# Reading a nanobody interface with antibiotic biosynthesis monooxygenase

Target, antibiotic biosynthesis monooxygenase from Alphaproteobacteria: MYGLIGKITAVAGKSDELASILVEGTKNMPGCVSYTIAKCTEESDLLWITEVWLDKSNHEASLQLPAVQAAIGKGRPLIAGMERVATTNPVE

Starting nanobody (both chains are numbered sequentially): EVQLVESGGGVVQPGGSLRLSCAASGSVTSDNDMYWYRQAAGIERELIATIAHDGGTRYVDSVKGRFTISRDNSENTMYLQMNSLRAEDTGLYYCAALVVTPYDIAFYWGQGTLVTVSS

This is the structural model for those sequences.
């Protein structure tokens, strides 16, 4: 399995809107085992994203899904920072 | 991979002007949005200006009317014209890019260039 841990900083005051866009765009993705979007409790406008995929190619293919493309287009203006913190091999 | 290099920082008096540049290496055609951030001592980096891949611009209220972001797509270089500088504009200025490809979406940071506004 292929894991991703990242964080996205939203433009000030826009984290709820960005989170909603991401939640909507990431439903029902082939090969996605889990996809969690969480608001950080200590930093305003910070979203933590944890992902588990069957393999890396499923993650790469997800970027071509219409819902994911729509989420990228709507979300881009609301992003003020983004970091891929780690790639992982989930044990379970 | 995109590498970003800022230049043009320096010391300037209040009311003065500076022009910052951000050169991106790997200047192939790629879809990206670019940003200027600043960081004063002891505080978090703040977004101050954005230029979208389609040329649209946005500014935070504290710099609106004084700063102008622009981009030369043929040189893959972004600029920040800073006019009517104030002491509170002092800080480390970073450029950043959100790069969207068919296979990945990634955010790149420059190393920063120092701007000091002092009398």
């Amino acid at each position: 399995m292929y894991g991703l841990i990242g964080k996205i900083t939203a433009v000030a005051g826009k984290s709820d809107e960005l989170a909603s866009i991401l939640v909507e765009g990431t439903k029902n993705m082939p090969g996605c085992v889990s996809y969690t979007i969480a608001k950080c409790t200590e930093e305003s406008d910070l979203l933590w994203i944890t992902e588990v995929w069957l393999d890396k190619s499923n993650h790469e293919a997800s970027l071509q899904l219409p819902a994911v493309q729509a989420a990228i287009g709507k979300g881009r203006p609301l992003i003020a920072g983004m970091e891929r913190v780690a790639t992982t091999n989930p044990v379970e | 991979e995109v590498q970003l290099v800022e230049s043009g920082g320096g010391v300037v008096q209040p009311g003065g002007s500076l022009r910052l540049s951000c050169a991106a290496s790997g200047s192939v055609t790629s879809d990206n949005d670019m940003y200027w951030y600043r960081q004063a001592a002891g505080i978090e980096r703040e977004l101050i200006a954005t230029i979208a891949h389609d040329g649209g611009t946005r500014y935070v209220d504290s710099v609106k009317g004084r700063f102008t972001i622009s981009r030369d797509n043929s040189e893959n270089t972004m600029y920040l014209q800073m006019n009517s500088l104030r002491a509170e504009d002092t800080g480390l200025y970073y450029c950043a890019a959100l790069v969207v490809t068919p296979y990945d979406i990634a955010f790149y940071w420059g190393q920063g260039t120092l701007v000091t506004v002092s009398s």

All structures and binding effects described here are computed predictions, and none comes from an experiment.

## D33Q + Y103S

What happens when the binder gives up a CDR1 charge and a CDR3 ring?

Prediction: The calculation disfavors this candidate, so the starting design remains the baseline. Binder D33 lies against target R76 and forms a salt bridge with it, while binder Y103 only grazes target E60 and L63. Neutral glutamine cannot keep that charge pairing, a possible cost, but the candidate has no reliable placement to inspect.

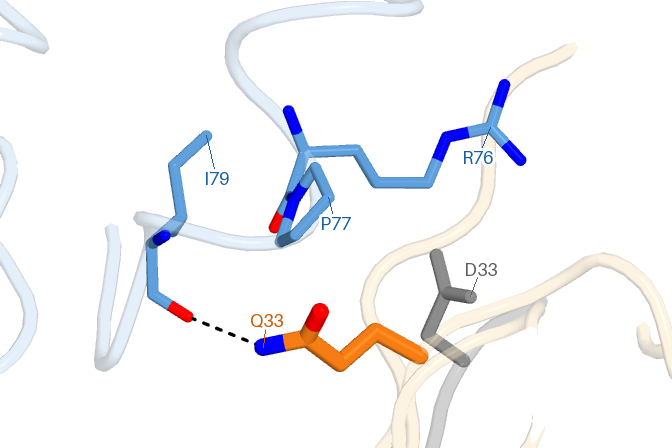
D33Q beside target R76, P77 and I79, with the old side chain gray, the new one orange and target residues blue. Here and below, any dashes link polar atoms that lie close in one sampled model; some don't hold up in repeat predictions, and the text doesn't count them.

## P102R + F107L

How does CDR3 fare with arginine for proline and leucine for phenylalanine?

Prediction: The pair is strongly disfavored. In the baseline, the backbone of binder P102 hydrogen-bonds to target Q64, and binder F107 rests on target A80, G81 and M82. A flat ring plausibly suits the backbone exposed at a glycine better than branched leucine does, though the new arrangement is uncertain.

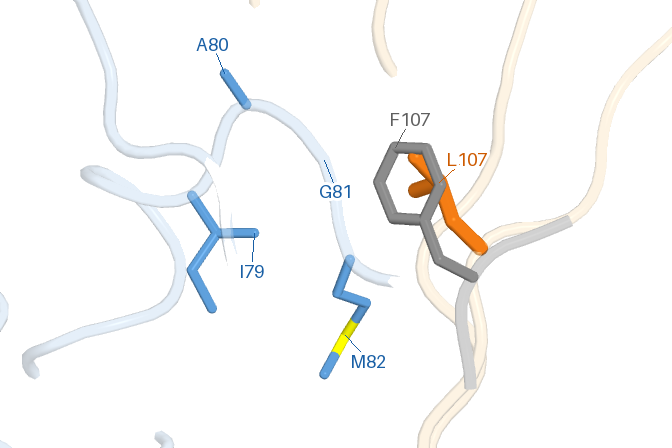
F107L near target I79, A80, G81 and M82.

## Y35S + H53A

What if two binder rings shrink at once?

Prediction: The calculation goes heavily against it. Binder H53, in CDR2, leans on target R76, and binder Y35, in CDR1, brushes target R76 and I79. Serine and alanine may leave that patch poorly covered, but no dependable structure emerges to show it.

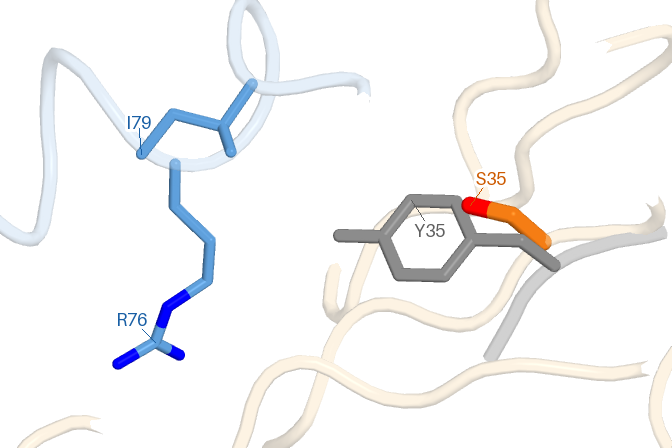
Y35S with target R76 and I79.

## A106G + F107M

How do two more flexible residues do in CDR3?

Prediction: They are disfavored by a wide margin. Binder A106 makes only slight contact with target M82, next to the patch under binder F107. Glycine loosens the backbone and methionine lacks a flat face, so either could explain why the model cannot place the binder confidently.

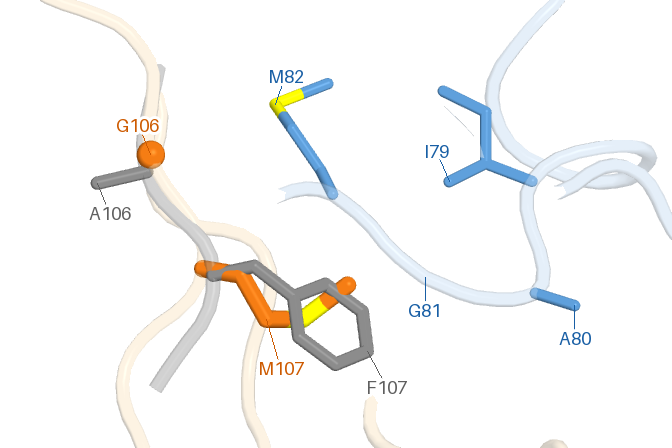
F107M + A106G alongside target I79, A80, G81 and M82.

## P102N + F107N

What does asparagine do at these two binder positions?

Prediction: This candidate is disfavored. It replaces the rigid proline beside target Q64 and puts a small polar group where a ring covers target A80 to M82. Lost rigidity or lost nonpolar contact may be responsible, but the new contacts are unresolved.

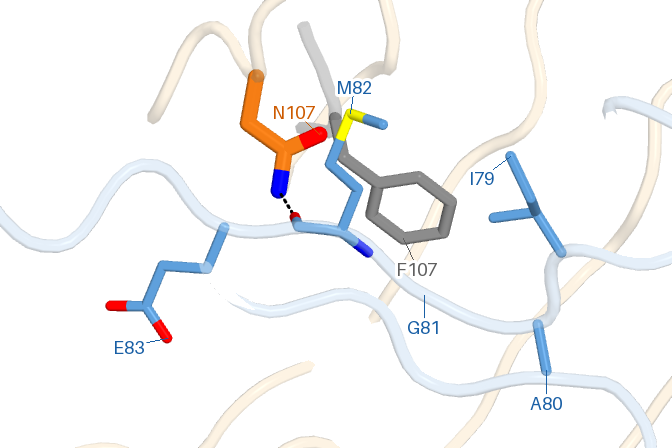
F107N next to target I79 through E83.

## Y103L + F107Y

Suppose binder position 107 stays aromatic while 103 becomes aliphatic: what follows?

Prediction: The calculation strongly disfavors the combination. Binder Y103 has little contact with target E60 and L63 to lose, whereas tyrosine at 107 brings a hydroxyl to a largely nonpolar patch. That group may be hard to accommodate, although without a trustworthy pose this remains an inference.

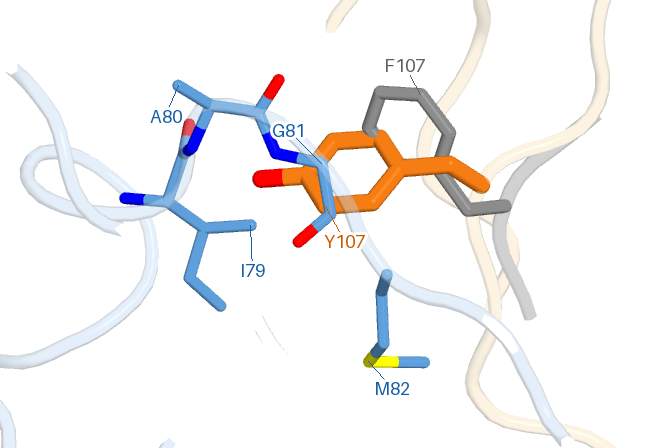
F107Y laid onto the earlier design's pose, with target I79 through M82.

## Y103S + F107M

And if the same positions take serine and methionine?

Prediction: Again the candidate is heavily disfavored. The binder loses a ring skimming target E60 and L63 and another seated on target A80 to M82. The second looks the costlier loss, but the complex is too uncertain to confirm it.

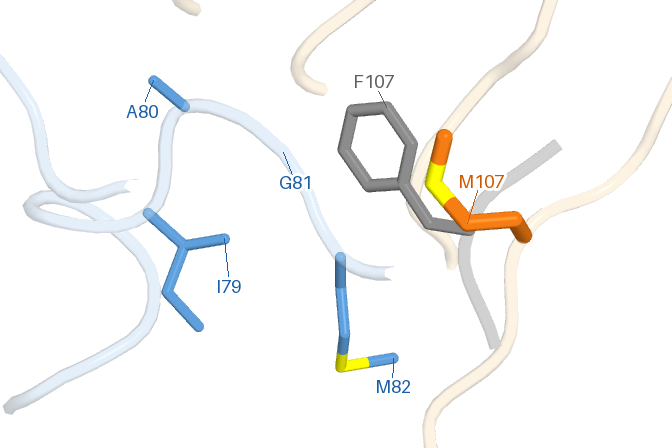
F107M by target I79, A80, G81 and M82.

## N32Q + D33N

What comes of lengthening one CDR1 side chain and neutralizing its neighbor?

Prediction: The calculation shows no real preference, and the baseline stays. Binder N33 trades the salt bridge and packing with target R76 for a hydrogen bond to that residue's backbone. Binder Q32 also hydrogen-bonds to R76, which N32 hardly reaches. The new bonds may offset the lost charge pair.

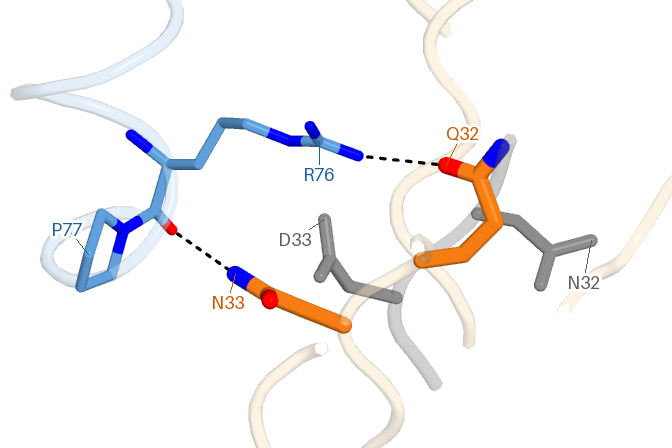
D33N + N32Q with target R76 and P77.

## H53Y + F107Y

How do tyrosines compare with the binder's existing rings?

Prediction: They are strongly disfavored. Tyrosine is larger than the histidine lying on target R76 and more polar than the phenylalanine on target A80 to M82. Either difference could matter, and the model settles on no clear binding mode.

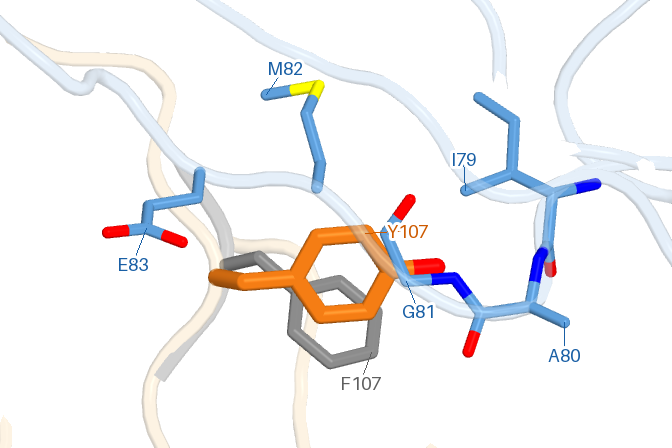
F107Y superposed on the earlier design's pose, near target I79 through E83.

## A106G + F107L

What about glycine followed by leucine in CDR3?

Prediction: The baseline is favored by far. Binder A106 and F107 both border target M82, and their replacements cannot be located with confidence. Leucine keeps position 107 hydrophobic, hinting that shape matters too, though glycine may share the blame.

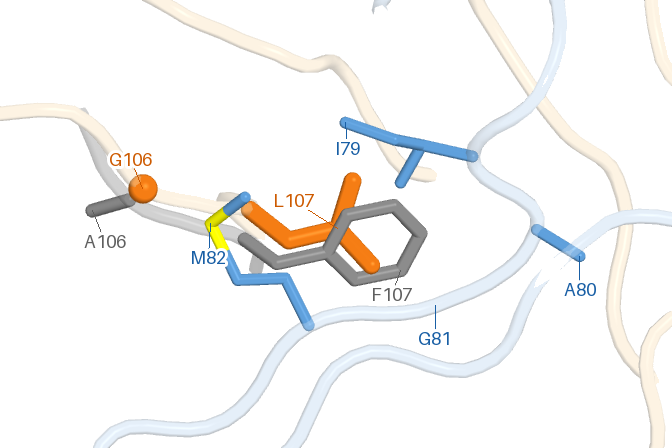
F107L + A106G beside target I79 through M82.

## D104W + I105W

What do adjacent tryptophans bring to CDR3?

Prediction: The calculation disfavors them sharply. Binder D104 forms a salt bridge with target R84, and binder I105 sits against target M82. The mutations remove the charge and add considerable bulk, either of which may account for the poorly defined complex.

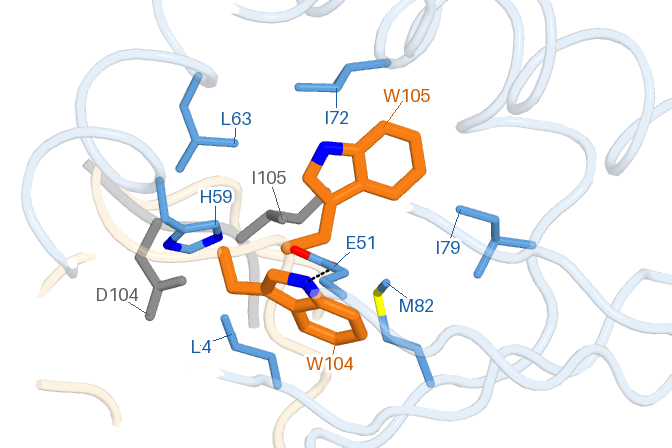
D104W + I105W among target L4, E51, H59, L63, I72, I79 and M82.

## V100I + P102R

How does arginine at binder position 102 fare alongside a slightly larger residue at 100?

Prediction: This pair is favored and becomes the baseline. Binder R102 keeps the backbone hydrogen bond to target Q64 and adds further hydrogen bonding and packing there. Binder I100 rests on target R76, where V100 meets both I72 and R76. The fuller engagement of Q64 is a plausible source of the gain, although the mutations are not tested separately.

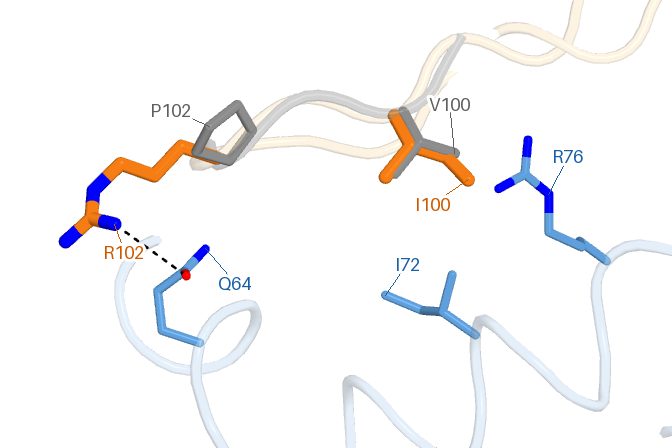
P102R + V100I with target Q64, I72 and R76.

## N32F + F107Y

On this baseline, what do an extra CDR1 ring and a CDR3 hydroxyl do?

Prediction: The calculation disfavors them. Binder F32, like N32, only brushes target R76. Binder Y107 keeps target G81 and M82 but loses A80. That loss may outweigh a new hydrogen bond from binder H53 to target R76 and new packing of binder L98 on target M82.

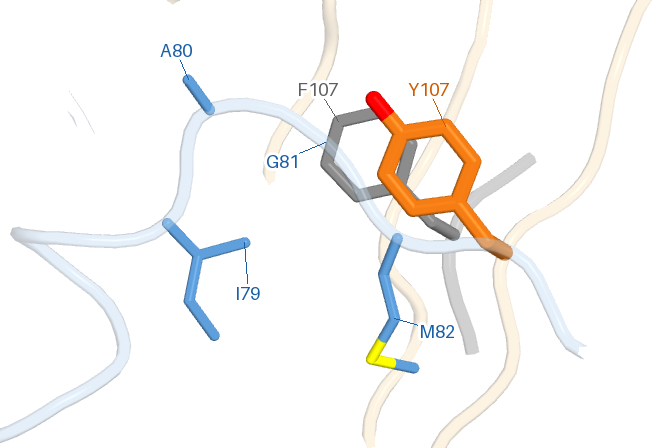
F107Y near target I79, A80, G81 and M82.

## Y35V + R58H

What if the binder carries shorter side chains at 35 and 58?

Prediction: The result is strongly disfavored. In the current baseline, binder Y35 and R58 hydrogen-bond to the target backbone at I79 and P77, respectively. Valine's side chain cannot make such a bond, and histidine may not reach from CDR2, but the candidate's position on the target is unclear.

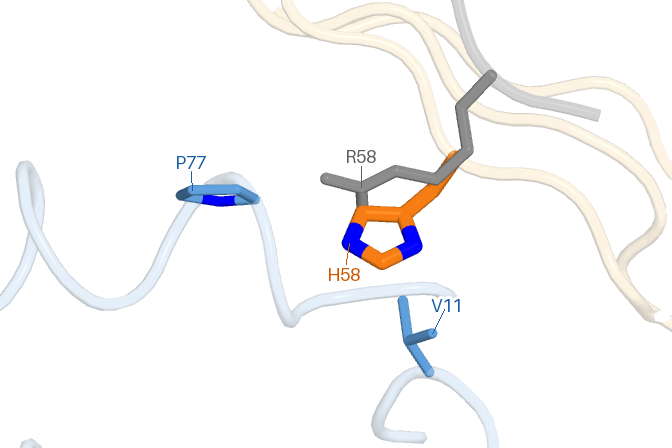
R58H with target V11 and P77.

## N32E + Y103S

How does a new acid in CDR1 combine with serine in CDR3?

Prediction: The calculation favors this candidate, and both mutations join the baseline. The contacts do not explain why: binder residue 32 still only grazes target R76, and binder S103 lies against target E60, as Y103 does in the preceding baseline. Longer-range attraction between glutamate and R76 is one possibility.

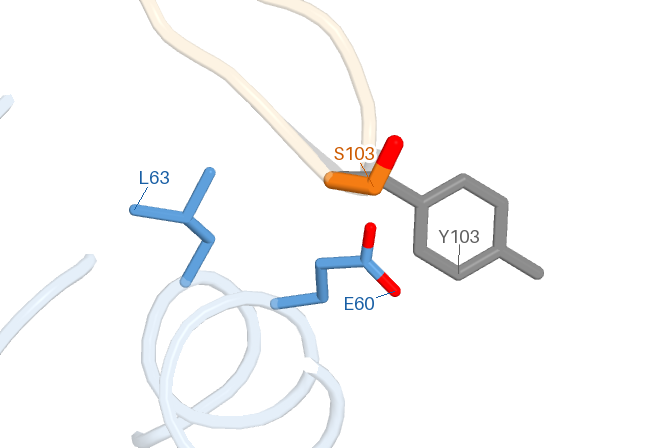
Y103S beside target E60 and L63.

## D104Y + I105W

What happens with tyrosine and tryptophan in the middle of CDR3?

Prediction: They are heavily disfavored. Binder Y104 gives up the salt bridge with target R84 and scarcely reaches target L63. Binder W105 meets target L63, I72 and M82, as I105 already does in this baseline. Binder D33 and H53 gain contacts with target R76, while binder S103 leaves target E60. The lost charge pair is a likely cost, consistent with D104W + I105W.

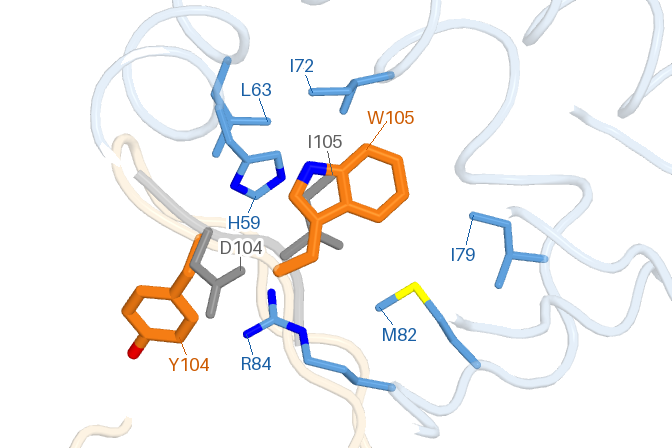
I105W + D104Y among target H59, L63, I72, I79, M82 and R84.

## D31E + F107Y

How does tyrosine at binder position 107 fare with a conservative partner mutation?

Prediction: The calculation is strongly against the pair. Binder E31, in CDR1, preserves D31's backbone hydrogen bond to target R76, and binder R58 gains contact with target V11. Binder Y107 again loses target A80, strengthening the suspicion that its hydroxyl shifts the ring.

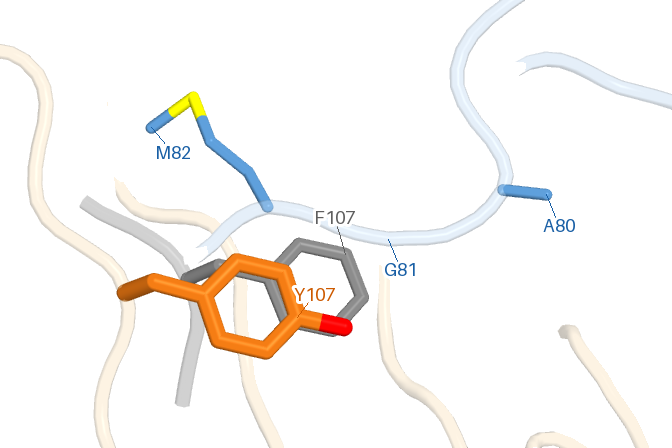
F107Y with target A80, G81 and M82.

## Y35L + A52F

What if CDR1 loses a ring while CDR2 gains one?

Prediction: The exchange is favored and is carried forward. Binder F52 lies on target P77, whereas A52 has no consistent contact. Binder L35 loses the hydrogen bond to the backbone of target I79 and now only skims that residue. Also lost are binder D31's backbone bond to target R76 and binder I105's packing on target L63 and I72. Aromatic rings often pair well with proline, so the new contact may outweigh these losses.

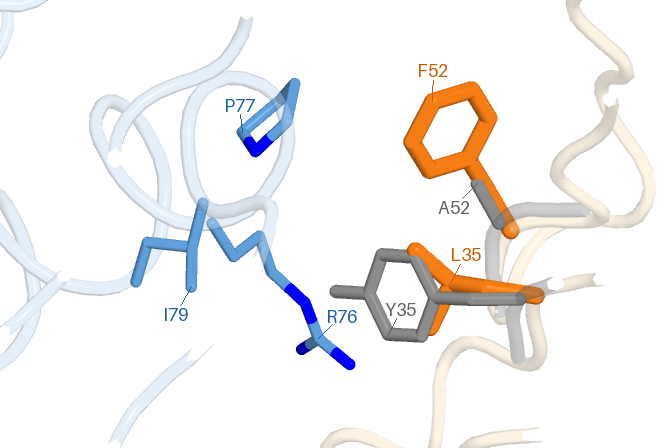
Y35L + A52F near target R76, P77 and I79.

## N32E + Y35L + A52F + V100I + P102R + Y103S

The best design of the series carries these six mutations. The calculation strongly favors it over the start, with moderate confidence in the predicted interface.

Final sequence: EVQLVESGGGVVQPGGSLRLSCAASGSVTSDEDMLWYRQAAGIERELIATIFHDGGTRYVDSVKGRFTISRDNSENTMYLQMNSLRAEDTGLYYCAALVITRSDIAFYWGQGTLVTVSS

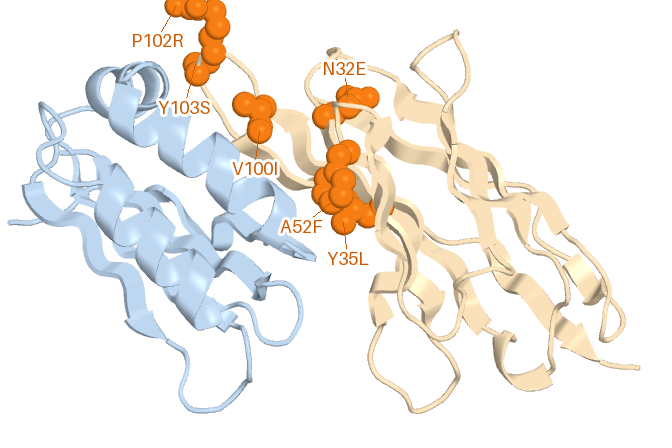
The whole final complex, with the target pale blue, the binder pale orange and side chains that differ from the start as orange spheres.

What, then, does this target want from a binder? Around target R76, the predictions favor acids supported by packing. Binder D31 and D33 form salt bridges with it in the final model, while binder H53, L98 and I100 lie against it. Neutral hydrogen-bonding residues at 32 and 33 together do about as well as the starting pair. Beside target P77, the favored binder has an aromatic ring at 52, paired with leucine at 35, and a long hydrogen-bond donor in R58.

Along the target strand from A80 to R84, the predictions favor keeping binder F107 over A80, G81 and M82, aliphatic I105 against M82, and acidic D104 opposite R84. The binder's framework Y37 adds a hydrogen bond to the backbone of target A80. At the target helix bearing E60 and Q64, they favor the binder's small S103 and long, polar R102.

The changes to avoid, by these predictions, are replacing binder F107, putting bulky aromatics at 104 and 105, and shrinking 35 together with 53 or 58. Every candidate changes two residues, so each preference for a single position remains an inference.